The starting design is a 92-residue minibinder that rests its third helix, part of its fourth, two strands and nearby loops against a nuclear transport factor 2 family protein from Alteromonadales. All structures and binding effects described here are computed by a model, not measured.

Target sequence: MKTTRTIMASAFLSLLSVGVMAKADCTADCQLSKVNQYFDALDTVSYKGSTVADIDALIGLMHDEVKYEHVEYLANFDKPAWRRAFLRNHESGRYDSATNREIRVLRTIPGKNHVAVEYAYGFNQADGSWQRQEPRLAVFGFKEGKISLIRELW

Starting design: SEAERDRRIDEVIEALREGLRARGRDADAEALSDFSVGDFLLDYPQYLRAALEEDPEEIRVLQFVGVIKAPLTEAVKEALRAFLAVLDEEAR

A model of the two together, with the target as the first chain:
């Protein structure tokens, strides 16, 4: 008589503590996702037919303490000033540009609560190619799962 | 006023175009978008002030998808000073 081997799986007793779950930190993957969401929202705002709701969706990615800095143009915006600039540009018709424009992220380098980003505007062509414009460097900073810094270095 | 601000913006744009045309850069002069240049001037006044102080040969005019390096002529500087004076008065 062959004895059948009994596999006894010990029940692993997990003591589940009932407590307040801390919000997960925004790690590098979360931060890269926020960068991509930012550029997608920026594209949406800049297309013909965009709305104030699209601007608010873009602004909603930002921390209340966000700073936008453009080094070459000596610009420093807080969140309200940034929203006002988008609203003014929207009302002036700036966003009536060609619909074939697309911003693409070319490269990212994650750091501690920051991501260095190489990106470019480009034009989608009838042959399916994307005609890249001059690449741009930006640094994104993050706080509490939201964008807290955008520093343009171009 | 908004009307005065718009007039000063138009004067800056025309001065930029004149400088570009005078240097045989008609394509760049035609590429200047009134809306894009107007927004650039309103968004980046500190750059304009720095340019007036440092007096570079050219300024980097942000267009929507690119940059045009335009001559910083005396006519451009005069138009920029008039525009910035309107902004300063509006910020009082």
């Amino acid at each position: 008589m062959k004895t059948t081997r009994t596999i006894m799986a010990s029940a692993f007793l997990s003591l589940l503590s009932v407590g307040v779950m801390a919000k997960a930190d925004c790690t590098a993957d979360c931060q890269l996702s926020k960068v991509n969401q930012y550029f997608d929202a920026l594209d949406t705002v800049s297309y013909k037919g965009s709305t104030v709701a699209d601007i608010d969706a873009l602004i909603g990615l930002m921390h209340d303490e966000v700073k936008y800095e453009h080094v070459e143009y000596l610009a420093n915006f807080d969140k309200p000033a940034w929203r006002r600039a988008f609203l003014r540009n929207h009302e002036s018709g700036r966003y009536d540009s060609a619909t074939n424009r697309e911003i693409r992220v070319l490269r990212t380098i994650p750091g501690k609560n920051h991501v260095a980003v190489e990106y470019a505007y480009g034009f989608n062509q009838a042959d399916g190619s994307w005609q890249r414009q001059e690449p741009r460097l930006a640094v994104f900073g993050f706080k509490e799962g939201k964008i807290s810094l955008i520093r343009e270095l171009w | 006023s908004e009307a005065e601000r718009d007039r000063r913006i138009d004067e800056v744009i025309e001065a930029l175009r004149e400088g570009l045309r005078a240097r045989g850069r008609d394509a760049d002069a035609e590429a200047l978008s009134d809306f894009s240049v107007g927004d650039f001037l309103l968004d980046y006044p500190q750059y304009l002030r720095a340019a007036l102080e440092e007096d570079p040969e050219e300024i980097r005019v942000l267009q929507f998808v690119g940059v045009i390096k335009a001559p910083l002529t005396e006519a451009v500087k005069e138009a920029l000073r008039a525009f910035l004076a309107v902004l300063d008065e509006e910020a009082r």

The binder's Phe40, Tyr44, Tyr47, Arg60 and Leu62 gather around target Tyr73. Its Asp39, Asp43 and Arg60 form salt bridges with target Arg94, Arg88 and Glu72, respectively, and its Phe64 and Val65 lie against target Arg101. Substitutions always refer to the binder and are made in the parent sequence, the best design so far.

## Candidate 1

Val65 sits against target Arg101, Tyr121 and Phe123, and Val67 against target Trp154. What do V65G and V67I do?

The candidate outperforms the start in silico and becomes the parent sequence. Ile67 stays on Trp154, Gly65 only grazes the target, and Phe64 leaves target Ser46. The contacts offer no clear explanation, though glycine may relax the loop or isoleucine may cover the tryptophan better.

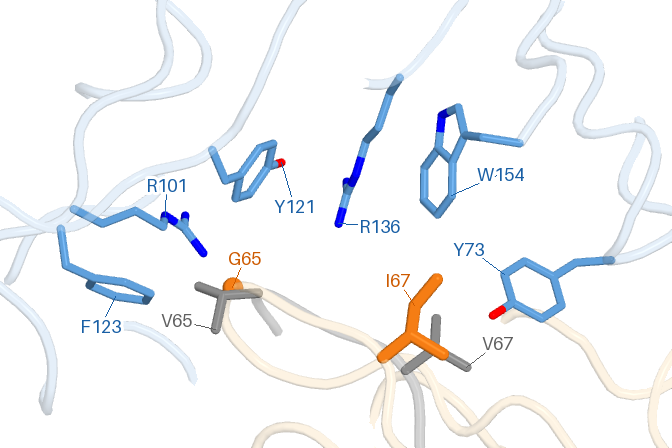
V65G and V67I near target Arg101, Tyr121, Phe123 and Trp154, with old side chains gray, new ones orange and target residues blue. Here and below, any dashes link polar atoms that lie close in one sampled model; the discussion ignores those that don't recur across predictions.

## Candidate 2

Arg60 pairs with target Glu72 and makes a backbone hydrogen bond to target Tyr73, which Val61 brushes. How do R60S and V61Y fare?

Predicted affinity is lower. Ser60 still touches Tyr73 but makes neither bond, and Tyr61 finds no lasting contact. Losing the salt bridge is a plausible cause, although contacts also shift elsewhere.

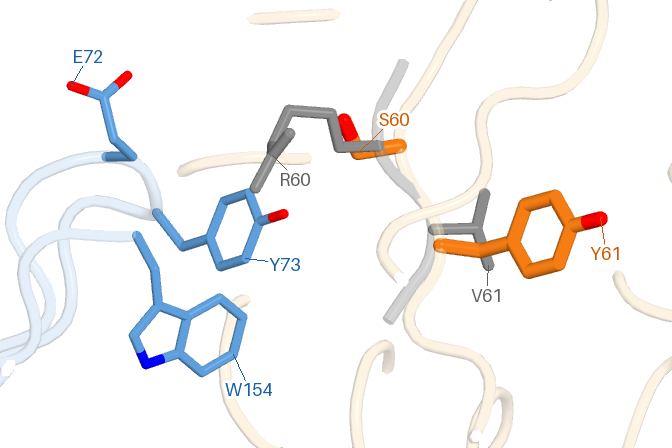
R60S and V61Y beside target Glu72, Tyr73 and Trp154.

## Candidate 3

Glu2 has no steady partner, and Phe64 now only skims target Arg101 and Phe123. What follows from E2R and F64D?

The result is superior by the score, and both substitutions are kept. Asp64 forms a salt bridge with Arg101 and a backbone hydrogen bond to target Gln133, while Arg2 just reaches target Ser92. The new charge pair is a likely contributor, but neither change is tested alone.

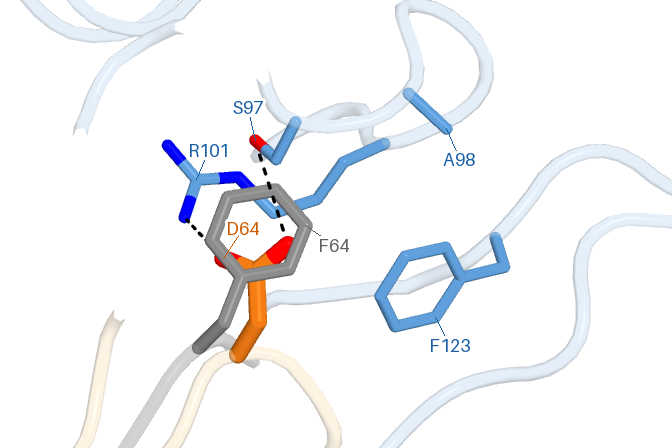
F64D with target Arg101 and Phe123.

## Candidate 4

Leu42 leans on target Arg88, Asp43 bonds to target Arg88 and Asn89, and Asp64 pairs with target Arg101. What happens with L42R, D43E and D64N?

This candidate underperforms in silico by a wide margin. Arg42 holds no contact, and Glu43 and Asn64 merely graze target Phe77 and Phe123, respectively. The loss of two salt bridges probably matters, and Arg42 may also repel Arg88.

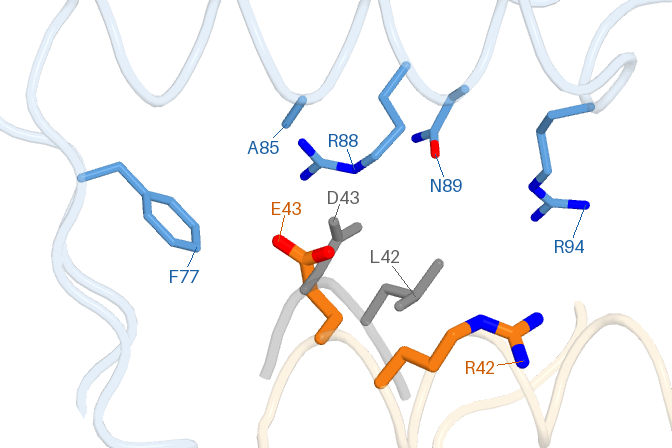
D43E and L42R near target Phe77, Arg88 and Asn89.

## Candidate 5

L42Y and D64W put aromatic rings where leucine meets target Arg88 and aspartate bonds to target Arg101 and Gln133. How does the candidate compare?

It is inferior by the score. Tyr42 still meets Arg88, and Trp64 lies against target Ala98, Arg101 and Phe123. The added bulk apparently cannot replace the aspartate's salt bridge and hydrogen bond.

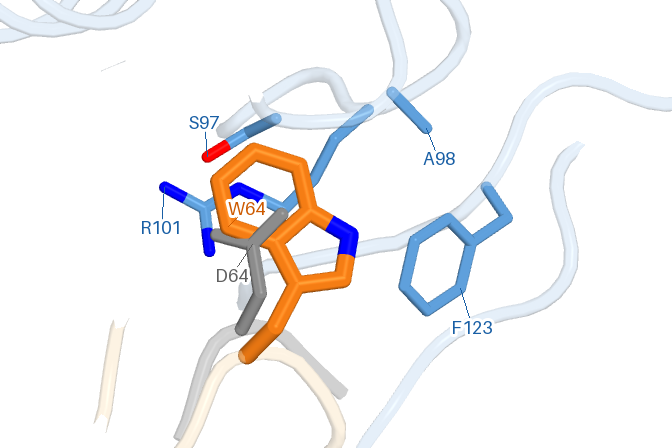
D64W beside target Ala98, Arg101 and Phe123.

## Candidate 6

Phe35 lightly touches target Arg94, while Ser36 and Asp55 make no consistent contact. What is the effect of F35T, S36E and D55G?

Predicted affinity is higher, so all three enter the parent sequence. Thr35 and Glu36 both settle against Arg94, with Glu36 adding a salt bridge, and Gly55 stays off the target. Binder Asp39 gains a hydrogen bond to target Ser92, and Asp64 nestles against target Arg101 and Tyr121. Another acid beside Arg94 plausibly helps, though the three effects cannot be separated.

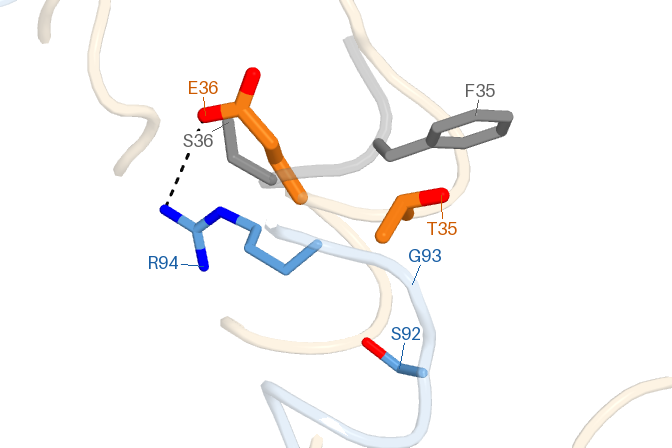
F35T and S36E with target Ser92, Gly93 and Arg94.

## Candidate 7

Tyr44 and Tyr47 both press on target Tyr73, and Tyr44 also meets target Ala75. What comes of Y44N and Y47A?

The candidate is far inferior by the score, and the model cannot place it reliably. No new contacts can be read, but removing both rings probably dismantles much of the cradle around Tyr73.

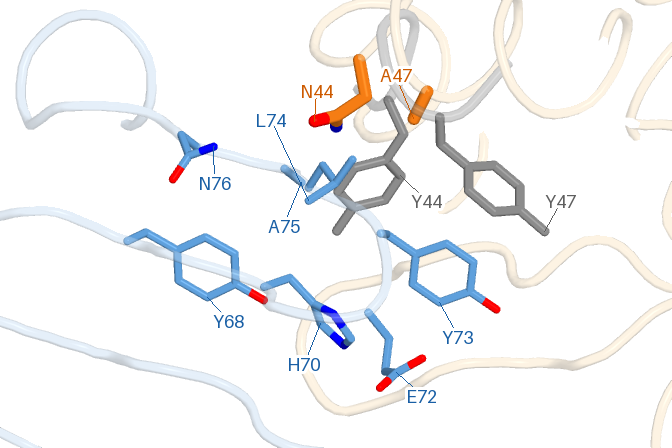
Y44N and Y47A with target Tyr73, Leu74 and Ala75.

## Candidate 8

Tyr44 covers target Tyr73 and Ala75, and Asp64 now pairs with both Arg94 and Arg101 of the target. Where do Y44L and D64E lead?

They lead to lower predicted affinity. Leu44 keeps only Tyr73. Glu64 hydrogen-bonds to target Thr99 and touches Arg101, Tyr121 and Phe123, but forms neither salt bridge. Its extra methylene may misplace the charge, while leucine offers less surface than tyrosine.

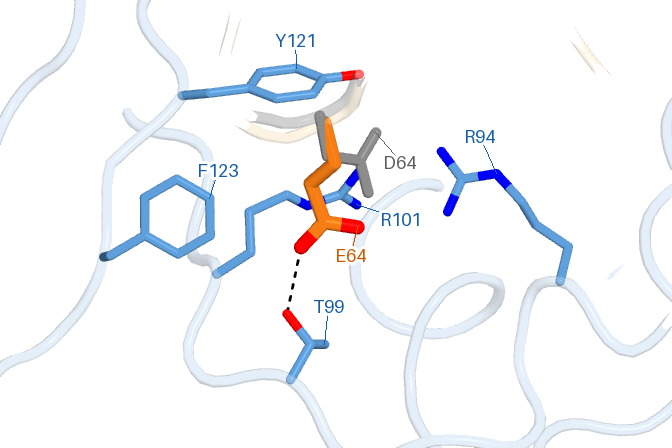
D64E among target Arg94, Thr99, Arg101 and Tyr121.

## Candidate 9

Y44M and Y47I replace the two tyrosines on target Tyr73 with nonaromatic hydrophobic residues. What does the model predict?

The candidate underperforms severely in silico, and its position on the target is uncertain. Hydrophobicity alone seems insufficient here, suggesting that at least one tyrosine supplies a needed flat ring.

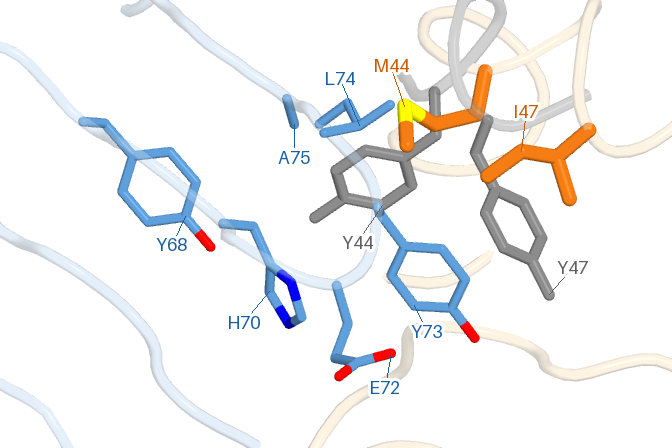
Y44M and Y47I with target His70, Tyr73 and Ala75.

## Candidate 10

Gln46 grazes target Leu74, Gly65 makes a backbone hydrogen bond to target Gln133, and Ile67 rests on target Trp154. How do Q46V, G65L and I67F compare?

Predicted affinity is much lower. Val46 meets Leu74 and Leu65 meets target Tyr121 and Phe123, but the Gln133 bond disappears. Phe67 gives up Trp154, and Glu36 loses its salt bridge. Larger residues at 65 and 67 may push the loop and strand out of place.

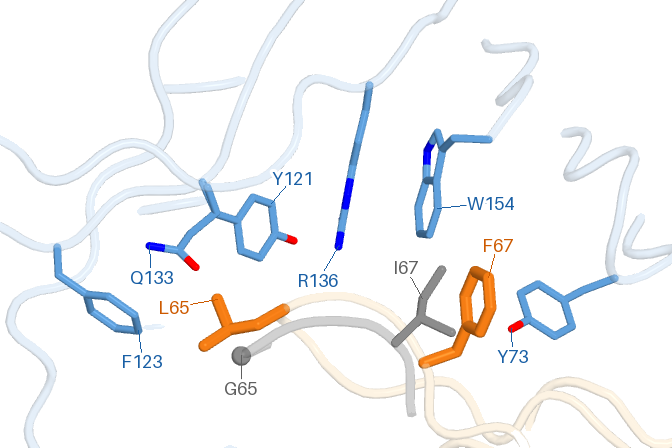
G65L and I67F near target Tyr121, Phe123, Gln133 and Trp154.

## Candidate 11

Glu36 pairs with target Arg94, Asp64 pairs with target Arg94 and Arg101, and Gln46 skims target Leu74. What do E36N, Q46M and D64N produce?

By the score, the result is inferior. Asn36 loses contact, Asn64 scarcely reaches Arg101, and Met46 remains peripheral. Gly65 also loses its hydrogen bond. Neutral amides cannot form salt bridges, which likely explains the decline.

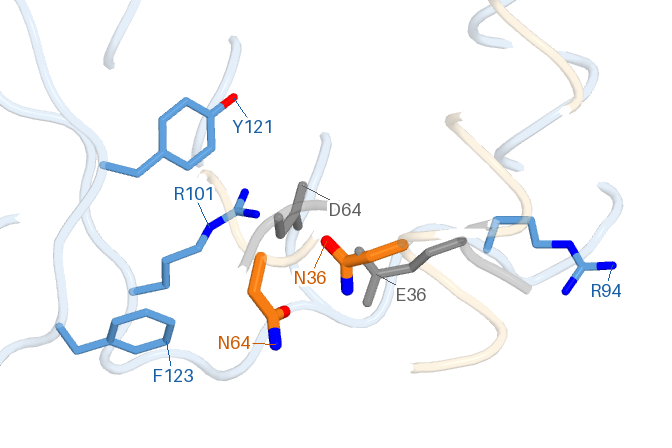
D64N and E36N with target Arg94 and Arg101.

## Candidate 12

Pro56 has no steady contact, and Leu62 touches target Tyr73 and Trp154. What about P56E and L62P?

Predicted affinity is about the same, and the parent sequence stays. Pro62 keeps both partners and Glu56 finds none. A few contacts shift, including the loss of Asp64's bridge to target Arg94, but proline's nonpolar ring seems an adequate stand-in for leucine.

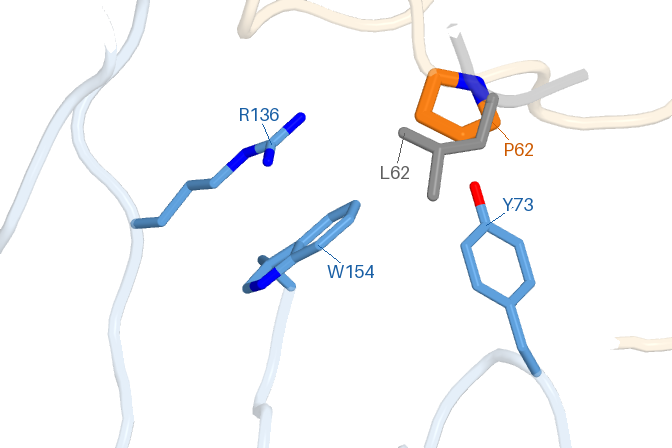
L62P beside target Tyr73, Arg136 and Trp154.

## Candidate 13

Tyr47 and Arg60 both contact target Tyr73, and Arg60 also pairs with target Glu72. How do Y47F and R60M perform?

They underperform heavily in silico. Both new residues stay on Tyr73, and Met60 keeps the backbone hydrogen bond, but the Glu72 bridge is gone. Glu36 and Asp64 also lose their bridges to target Arg94. As with R60S, the missing positive charge is a likely cause, although the lost Tyr47 hydroxyl may contribute.

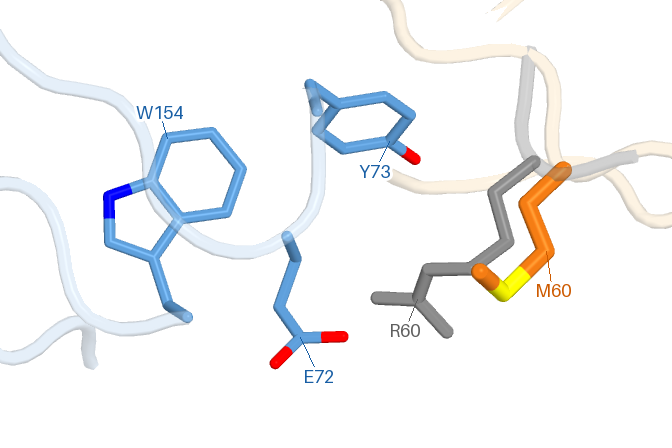
R60M with target Glu72, Tyr73 and Trp154.

## Candidate 14

Glu36 pairs with target Arg94, Asp64 with target Arg94 and Arg101, and Leu62 lies on target Tyr73 and Trp154. What results from E36D, L62E and D64E?

The candidate is inferior to the parent sequence by the score. Glu62 keeps leucine's contacts and adds a salt bridge to target Arg136, but Asp36 disengages and Glu64 touches Arg101 without pairing. Since positions 36 and 64 keep their charge, side-chain length appears to matter.

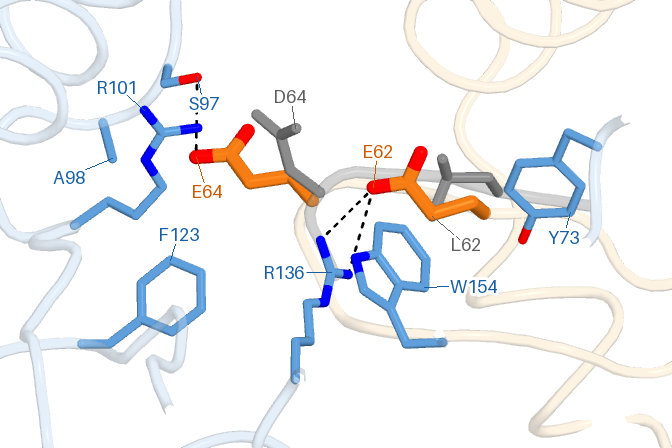
D64E and L62E near target Tyr73, Arg101, Arg136 and Trp154.

## Candidate 15

Leu42 touches target Arg88, Asp43 bonds to target Arg88 and Asn89, and Tyr47 meets target Tyr73. What is expected of L42V, D43N and Y47W?

Predicted affinity is far lower. Val42 stays on Arg88 and Trp47 spans target Tyr73 and Leu74, but Asn43 makes only a hydrogen bond to Arg88. Glu36 also leaves target Arg94. Weaker charge pairing along the third helix probably outweighs the extra aromatic contact.

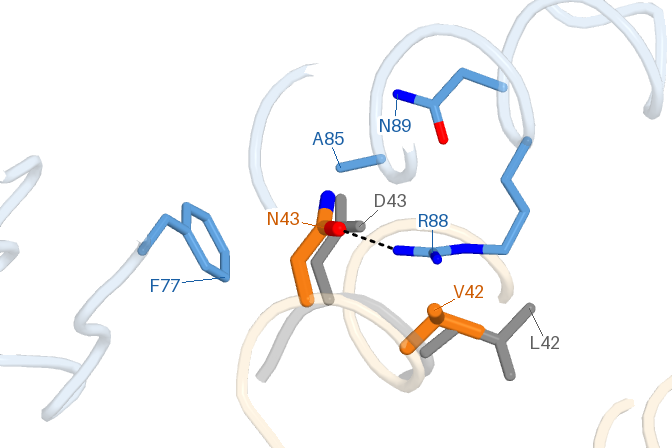
D43N and L42V beside target Ala85, Arg88 and Asn89.

## Candidate 16

Phe40 rests on target Tyr73, and Asp64 bridges target Arg94 and Arg101. How do F40L and D64N turn out?

In silico, the pair underperforms greatly. Leu40 still reaches Tyr73, but Asn64 trades the arginines for target Phe123, and Glu36 loses Arg94. New bonds from the binder's first helix do not make up the difference. The lost charge is again suspect, and the smaller residue at 40 may add to the cost.

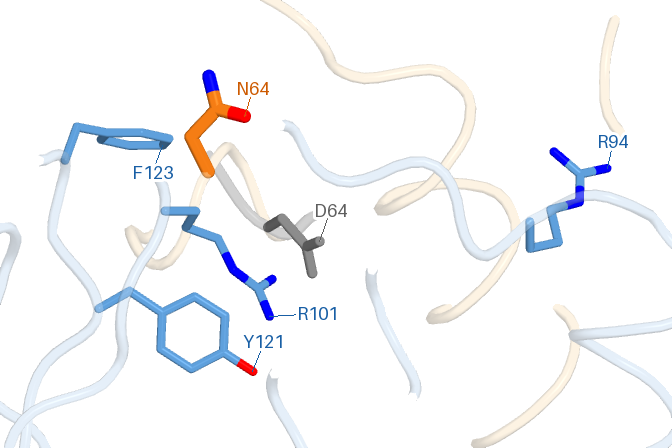
D64N among target Arg94, Arg101, Tyr121 and Phe123.

## Candidate 17

Tyr44 lies on target Tyr73 and Ala75, while Ala50 and Gly66 brush target Leu74 and Gln133, respectively. What do Y44R, A50V and G66E give?

This candidate is markedly inferior by the score, with no dependable placement on the target. Charged arginine may fit poorly where the tyrosine ring sat, in keeping with the other losses of Tyr44, though the accompanying substitutions could share responsibility.

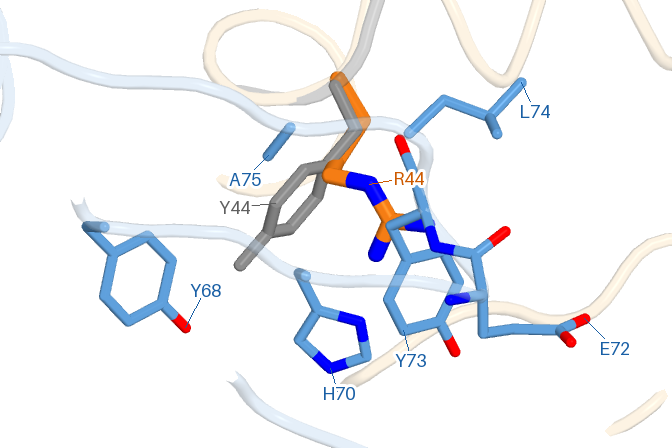
Y44R laid onto the earlier design's pose, near target His70, Tyr73 and Ala75.

## The final design and the target's preferences

Candidate 6 is the best overall, with far higher predicted affinity than the start and a confidently modelled interface. It carries E2R, F35T, S36E, D55G, F64D, V65G and V67I.

Final design: SRAERDRRIDEVIEALREGLRARGRDADAEALSDTEVGDFLLDYPQYLRAALEEGPEEIRVLQDGGIIKAPLTEAVKEALRAFLAVLDEEAR

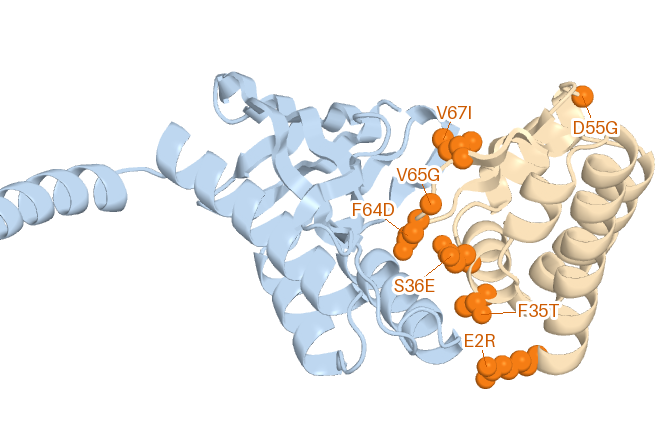
The final complex, with the target pale blue, the binder pale orange and side chains that differ from the start as orange spheres.

The predictions favor an aromatic cradle for target Tyr73, built from binder Phe40, Tyr44 and Tyr47. Beside it, they favor arginine at 60 to pair with target Glu72, and aliphatic residues on target Trp154: leucine or proline at 62 and isoleucine at 67.

Around this core, they favor acids that meet the target's arginines: Glu36 and Asp39 for Arg94, Asp43 for Arg88, and Asp64 for Arg94 and Arg101. Reach seems to matter along with charge, with glutamate preferred at 36 and aspartate at 43 and 64. Glycine at 65 may help the loop backbone bond to target Gln133.

The changes to avoid are removing the rings around Tyr73, neutralizing or resizing the acids at 36, 43 and 64, dropping the charge at 60, and adding bulk at 65 and 67. Because every candidate combines substitutions, each preference for a single position remains an inference.